# Design review: an antibody Fv against a Bacteroidia Ig-like domain-containing protein

The starting design is an antibody Fv with no reliable predicted position on its target, an Ig-like domain-containing protein from Bacteroidia. The target sequence, which may be one domain of that protein, is rich in aspartate and glutamate.

Target: MLPKFLIADNSQEAIDLVYVVHTETPRCIIQCDLDGFYSNQRIYWIDEEPLSQDDIDTLLEEAEEFYEKELDNQEDIYDEEE

Starting design: VH: QVQLQESGPGLVKPSETLSLTCTVSGFSRTTYSIHWVRQAPGKGLEWLGVIYSNGQAYYNTPFTSRLTISVDTSKNQFSLKLSSVTAADTAVYYCARLKLSRLPHWGQGTLVTVSS VL: EIVLTQSPDFQSVTPKEKVTITCRASQSVYSLLHWYQQKPDQSPKLLIKHADELLSGIPSRFSGSGSGTDFTLTINSLEAEDAATYYCQQTKGGTKTFGQGTKLEIK

Modelled complex:
């Protein structure tokens, strides 16, 4: 079963950027960086963009929770402050 | 290690602009953010806003008309300017790194008193 | 705007007792709620992140619970050194607002 969210990067073309992949409808890729979920943020919709701003906001809130917890879990991979 | 230090005048006259600087060291990445928080004597913590290293800033709603947060990346310095101050702006001002994946780093704080 | 309301504002407590502090959010913050301790003349110190994740080096007598709008910080068997002011903080939507604080004193 595919996880609802994934983190991805591409250091060859998008240095310092991090992407949160939403794998369920409405699928999207959320660009941000290692400093914060709302830093350099842009949403790339794979499926049709939701009409409701409340639905978009809810998805972003779930993605933010995932982002914060996943970066904490992968601390050694993304070590930037030690 | 990340280190933060606030600096600026300890006394500001009413109606003038409060101006503080946060000097940051120990970052090895090009992307980071700095938050400003204040605490009036005997009162709670009040989040003022955040600035990212790319210059983008977000402010707490009550401060949107009076507060400017900026960065000089060439000097690793972050600035806070709060205009039209009153006695209600007397507080200890902190700059802080609030990234929760590591322990947060707070500066020591600097007391600013607004008085004639 | 998300408002965090803590209870109680102040509590005088006896060592070794269990202490419970609550934080209520005006709208759901999911689990993006964190607890800080601040002693006089010191910077705030993070105790618990994401509602229930105890930070390294924080004594196990501290614990957190909750999600959505209702959150609790618990101190099992209070120590004298736990006399401090405690703040909840939310980080939903990029803002980092704090509750008004709960001051604990030792009887």
């Amino acid at each position: 079963m595919l996880p609802k969210f994934l983190i991805a990067d591409n250091s060859q073309e998008a240095i310092d950027l991090v992407y949160v992949v939403h794998t369920e409808t409405p699928r999207c890729i959320i660009q941000c960086d290692l400093d914060g979920f709302y830093s350099n943020q842009r949403i790339y919709w794979i499926d049709e963009e939701p009409l409701s701003q409340d639905d978009i906001d809810t998805l972003l809130e779930e993605a933010e929770e995932f982002y914060e917890k996943e970066l904490d879990n992968q601390e050694d991979i993304y070590d930037e402050e030690e | 290690q990340v280190q933060l230090q606030e600096s600026g005048p300890g006394l500001v006259k009413p109606s003038e602009t409060l101006s503080l600087t946060c000097t940051v060291s120990g970052f090895s990445r090009t992307t980071y953010s700095i938050h400003w928080v204040r605490q009036a004597p005997g009162k709670g913590l009040e989040w003022l806003g955040v600035i990212y290293s790319n210059g983008q800033a977000y402010y707490n709603t009550p401060f949107t008309s009076r507060l400017t947060i900026s960065v000089d990346t060439s000097k690793n310095q972050f600035s806070l300017k709060l205009s039209s101050v009153t006695a209600a702006d007397t507080a200890v001002y902190y700059c802080a790194r609030l990234k929760l994946s590591r322990l947060p780093h707070w500066g020591q704080g600097t007391l600013v008193t607004v008085s004639s | 705007e998300i408002v965090l309301t803590q209870s109680p504002d102040f509590q005088s407590v006896t060592p070794k007792e269990k202490v419970t502090i609550t934080c209520r959010a005006s709208q759901s913050v999911y689990s993006l709620l964190h607890w800080y301790q601040q002693k006089p003349d010191q910077s705030p110190k993070l105790l618990i992140k994401h509602a229930d994740e105890l930070l390294s080096g924080i004594p196990s007598r501290f614990s957190g619970s909750g999600s959505g709008t209702d959150f609790t910080l618990t101190i099992n068997s209070l120590e004298a050194e736990d006399a401090a002011t405690y703040y909840c903080q939310q980080t939903k939507g990029g803002t980092k607002t704090f509750g008004q604080g709960t001051k604990l004193e030792i009887k």

All structures and changes in binding described here come from computational modelling, and none is measured. Binder residues are marked heavy or light and numbered sequentially along each chain.

## Heavy CDR3 and the surrounding loops

Round 1 makes heavy S101K in CDR3, and the variant ranks worse than the start. Lysine might seem suited to an acidic target, but neither design is placed well enough to show what it meets.

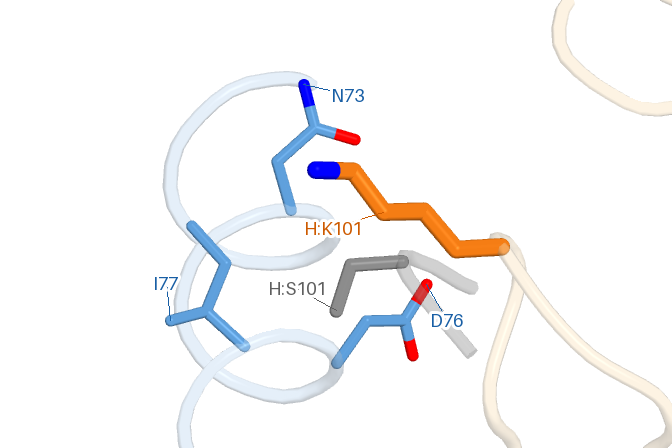
Heavy S101K near target N73, D76 and I77, with the old binder laid onto the new pose, the old side chain gray, the new one orange and target residues blue. The close-ups each come from a single predicted structure, whose polar contacts are dashed; the text counts only contacts that most of the models share.

Round 2 pairs heavy S33G with light S31R, one in each CDR1, and predicted binding is weaker. One substitution removes a side chain and the other adds a positive charge. The pose stays uncertain, and their effects cannot be separated.

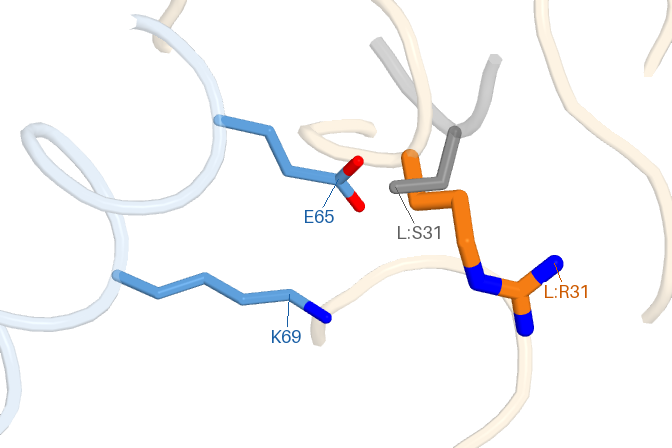
Light S31R with target E65 and K69.

In round 3, heavy S101I ranks lower than the start. A branched hydrophobic group replaces a small polar one, again with no dependable contacts to interpret.

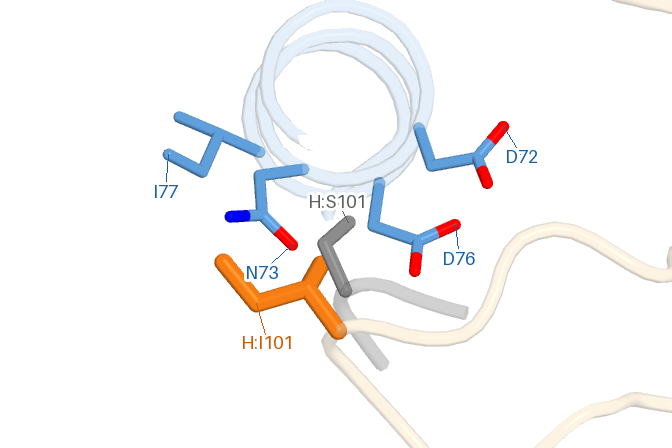
Heavy S101I near target D72, N73, D76 and I77, with the old binder laid onto the new pose.

Round 4 combines heavy K99E with light S31N and is expected to reduce affinity. Turning a positive charge negative could repel this acidic target, though the second substitution and the unresolved pose leave that a guess.

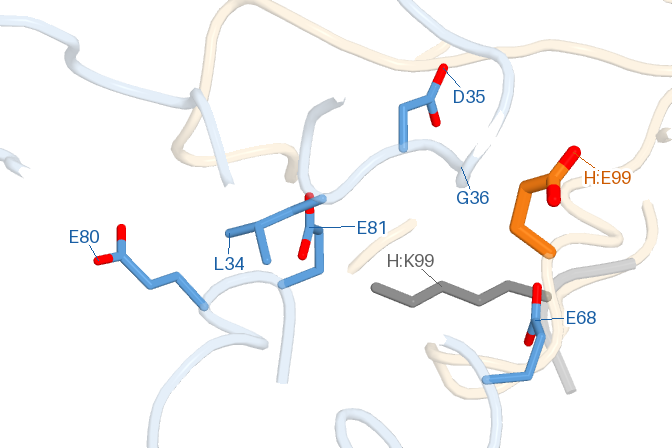
Heavy K99E with target residues including D35, E68, E80 and E81.

With light G93S in round 5, the modelled interaction gets weaker. Serine allows fewer backbone shapes than glycine, which may matter in light CDR3, but there is no trustworthy pose to check this against. The start remains the best design so far.

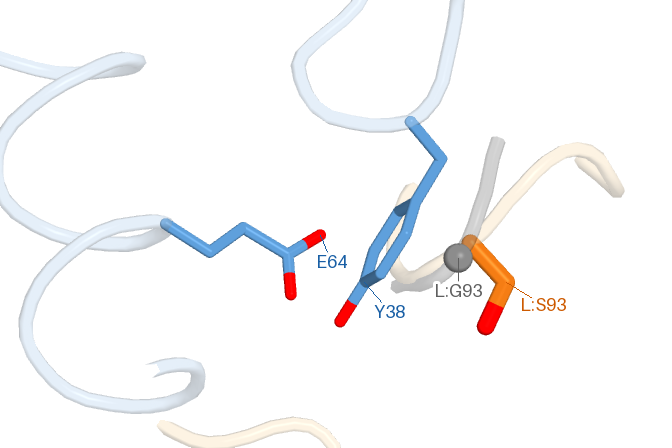
Light G93S near target Y38 and E64, with the old binder laid onto the new pose.

Round 6 makes heavy L98G, and predicted binding is far stronger. The complex now has a pose that can be interpreted, yet the glycine itself makes no consistent contact with the target. The benefit is probably indirect: losing the leucine may give heavy CDR3 the room or flexibility to present its other side chains. This substitution is carried forward.

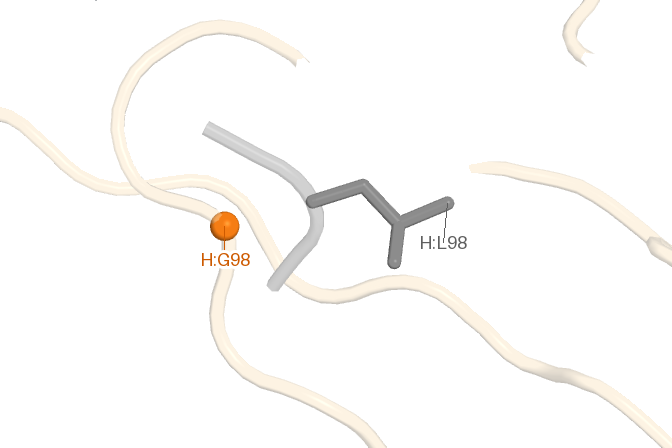
Heavy L98G, with no target residue close enough to be drawn.

## Light CDR2 and CDR3

Round 7 adds light L55V and light T95I, and the design ranks better. Light L55 has no lasting contact, while the valine just grazes target E82. Neither residue at light position 95 engages the target steadily. These contacts do little to explain the gain, and neither substitution can be credited alone. Both join the best design so far.

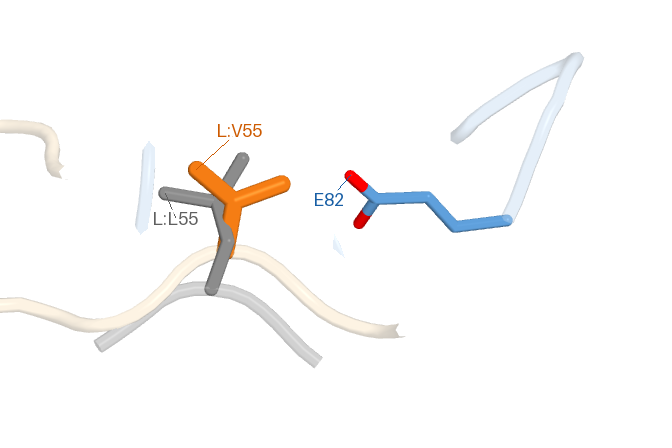
Light L55V with target E82.

## The target's D35–N40 loop and the helix at E68

In round 8, heavy S33R ranks far worse. The serine lies at the edge of contact with target D35, and with arginine the complex loses its reliable placement. Although the charges are complementary, the long side chain probably lacks room against this loop.

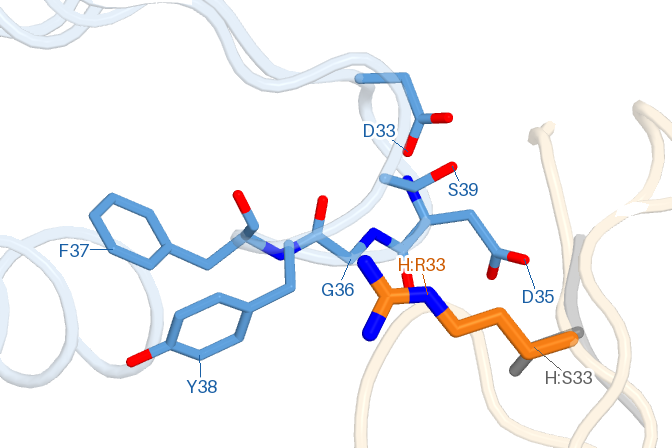
Heavy S33R near target D33 and D35 through S39, with the variant laid onto the earlier design's pose.

Round 9 tries heavy S101A, which is expected to reduce affinity sharply. The serine hydrogen-bonds to target E68, whereas alanine, lacking the hydroxyl, only brushes it. A backbone hydrogen bond from heavy Y32 to target D35 also disappears. So large a penalty for so small a change suggests that the bond between hydroxyl and carboxylate matters, and the serine stays.

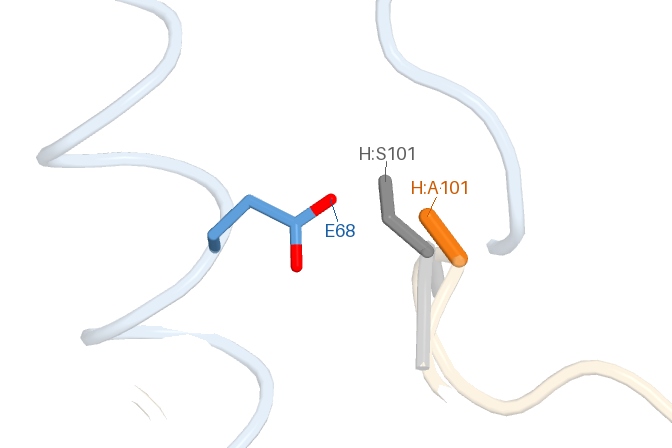
Heavy S101A with target E68.

Round 10 introduces light G94K, and the modelled interaction gets stronger. Glycine scarcely reaches target Y38, but lysine rests against it, plausibly using its long hydrocarbon stem to cover the aromatic ring. Heavy Y58 also comes to lie against target Y38. This packing from both chains appears to outweigh the loss of the heavy Y32 backbone bond to target D35, and the variant becomes the best design so far.

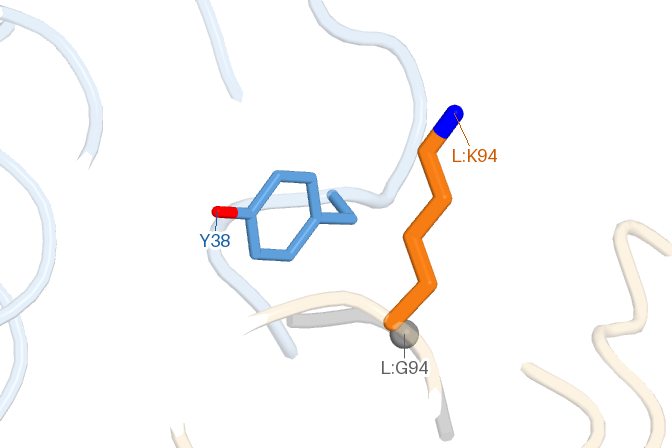
Light G94K with target Y38.

Round 11 combines heavy Y52L and heavy S101F, and predicted binding is much weaker. Beforehand, the tyrosine lies across target D35, G36 and S39, and the serine bonds to target E68. Afterwards, the binder has no dependable pose. Removing either the broad ring or the serine hydroxyl could be responsible, so the pair does not show which costs more.

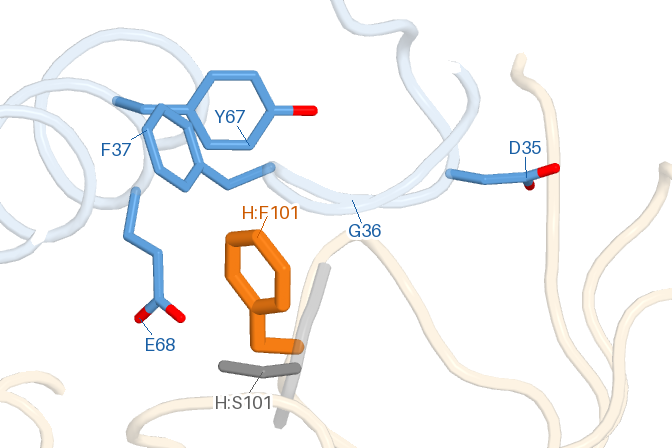
Heavy S101F with target D35, G36, F37, Y67 and E68.

## The edges near target D16 and D72

Heavy T30S, in round 12, leaves the ranking about the same. Threonine has no regular target partner and serine only skims target D16, consistent with a peripheral position. The threonine is retained.

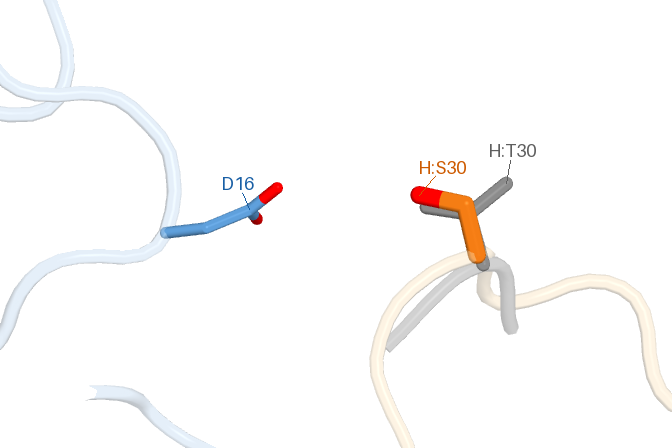
Heavy T30S with target D16.

Round 13 makes heavy R29H and light E53T, with essentially no change in predicted binding. Heavy position 29 has no persistent contact in either form. Light E53 sits close to the similarly charged target D72, and threonine removes that pairing without adding a contact. The repulsion may be mild, or the two substitutions may offset each other. Neither is kept.

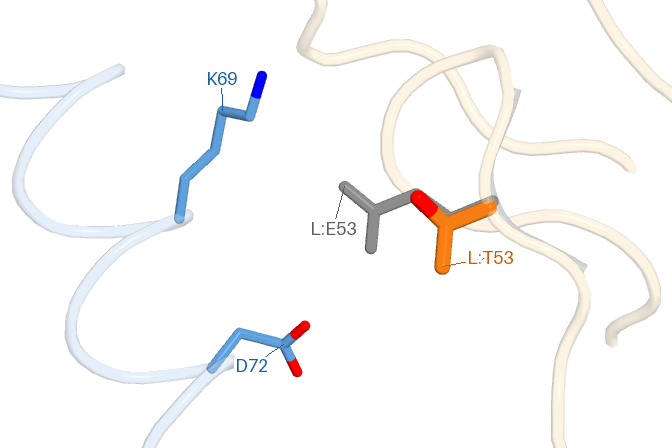
Light E53T with target K69 and D72.

## Packing at target Y38 and along the helix

Round 14 tests light K94M, which ranks lower than the best design so far. Methionine sits against target Y38 as lysine does. Elsewhere, heavy T31 loses its packing with target D35 while the heavy Y32 backbone bond to that residue returns. Lysine may therefore offer more than length, perhaps a general attraction to the acidic surface, although it forms no modelled salt bridge.

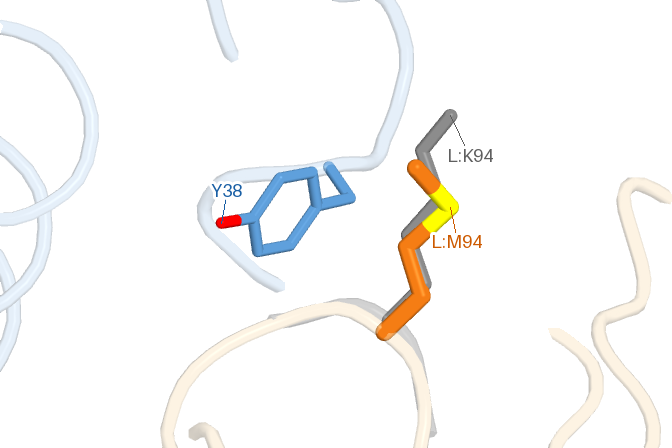
Light K94M with target Y38.

Round 15 pairs heavy L100F with heavy S101M, and the modelled interaction gets far weaker. Leucine nestles against target Y67, E68 and L71, whereas phenylalanine shifts to target E68, L71 and D72. Methionine touches target E68 but loses the serine's hydrogen bond, and heavy T31 no longer packs against target D16 or D35. Given round 9, the missing hydroxyl could explain much of the loss, so the effect of phenylalanine alone is unknown. The pair is not carried forward.

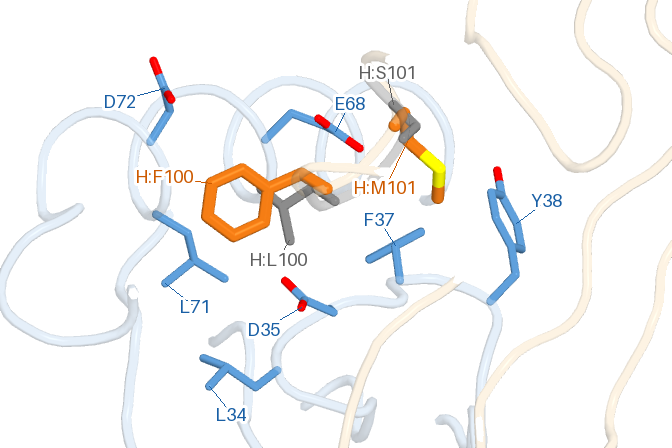
Heavy L100F and heavy S101M with target residues including D35, Y38, E68, L71 and D72.

## The whole interface

The best design overall is the one from round 10. It carries heavy L98G with light L55V, G94K and T95I, and ranks far better than the start. Its interface is predicted with moderate confidence.

Final design: VH: QVQLQESGPGLVKPSETLSLTCTVSGFSRTTYSIHWVRQAPGKGLEWLGVIYSNGQAYYNTPFTSRLTISVDTSKNQFSLKLSSVTAADTAVYYCARGKLSRLPHWGQGTLVTVSS VL: EIVLTQSPDFQSVTPKEKVTITCRASQSVYSLLHWYQQKPDQSPKLLIKHADELVSGIPSRFSGSGSGTDFTLTINSLEAEDAATYYCQQTKGKIKTFGQGTKLEIK

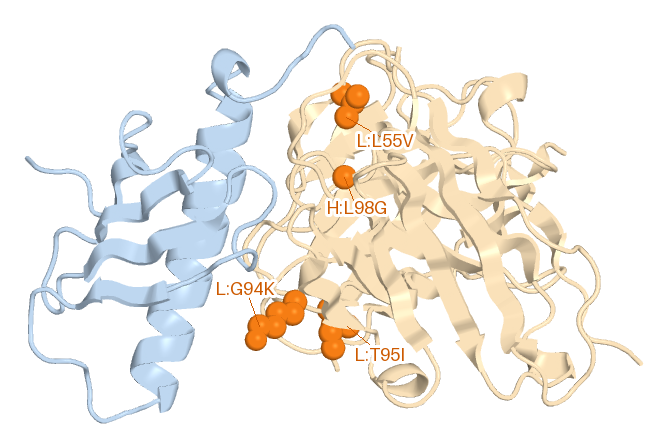
The final complex, with the target pale blue, the binder pale orange and side chains that differ from the start as orange spheres.

Along the target's acidic helix, the predictions favor hydrogen-bond donors and positive charges. Heavy S101 has the clearest support, since every variant that replaces it ranks lower. Modelled salt bridges join heavy R102 to target E68 and D72, light K49 to target D72, and light K92 to target E61, while heavy K99 reaches target E80 beyond the helix. Light S31 bonds to target E65, and the light G93 backbone to target E64. Heavy L100 and light Y30, L32 and H50 supply packing. Most of these roles are read from the model without a single substitution to test them.

At the target's D35–N40 loop, the predictions favor aromatic or long side chains supported by polar ones. Heavy Y52 covers target D35, G36 and S39, and heavy Y58 and light K94 meet target Y38. Heavy T31 and S53 engage target D35, and heavy Q56 bonds to the backbone of target N40. Away from direct contact, glycine is strongly preferred to leucine at heavy position 98.

The predictions argue against losing the serine at heavy position 101, placing arginine at heavy position 33, or exchanging light K94 for methionine. Added positive charge alone is not expected to enhance affinity: it seems to help only where the side chain has room and leaves the key hydrogen bonds intact.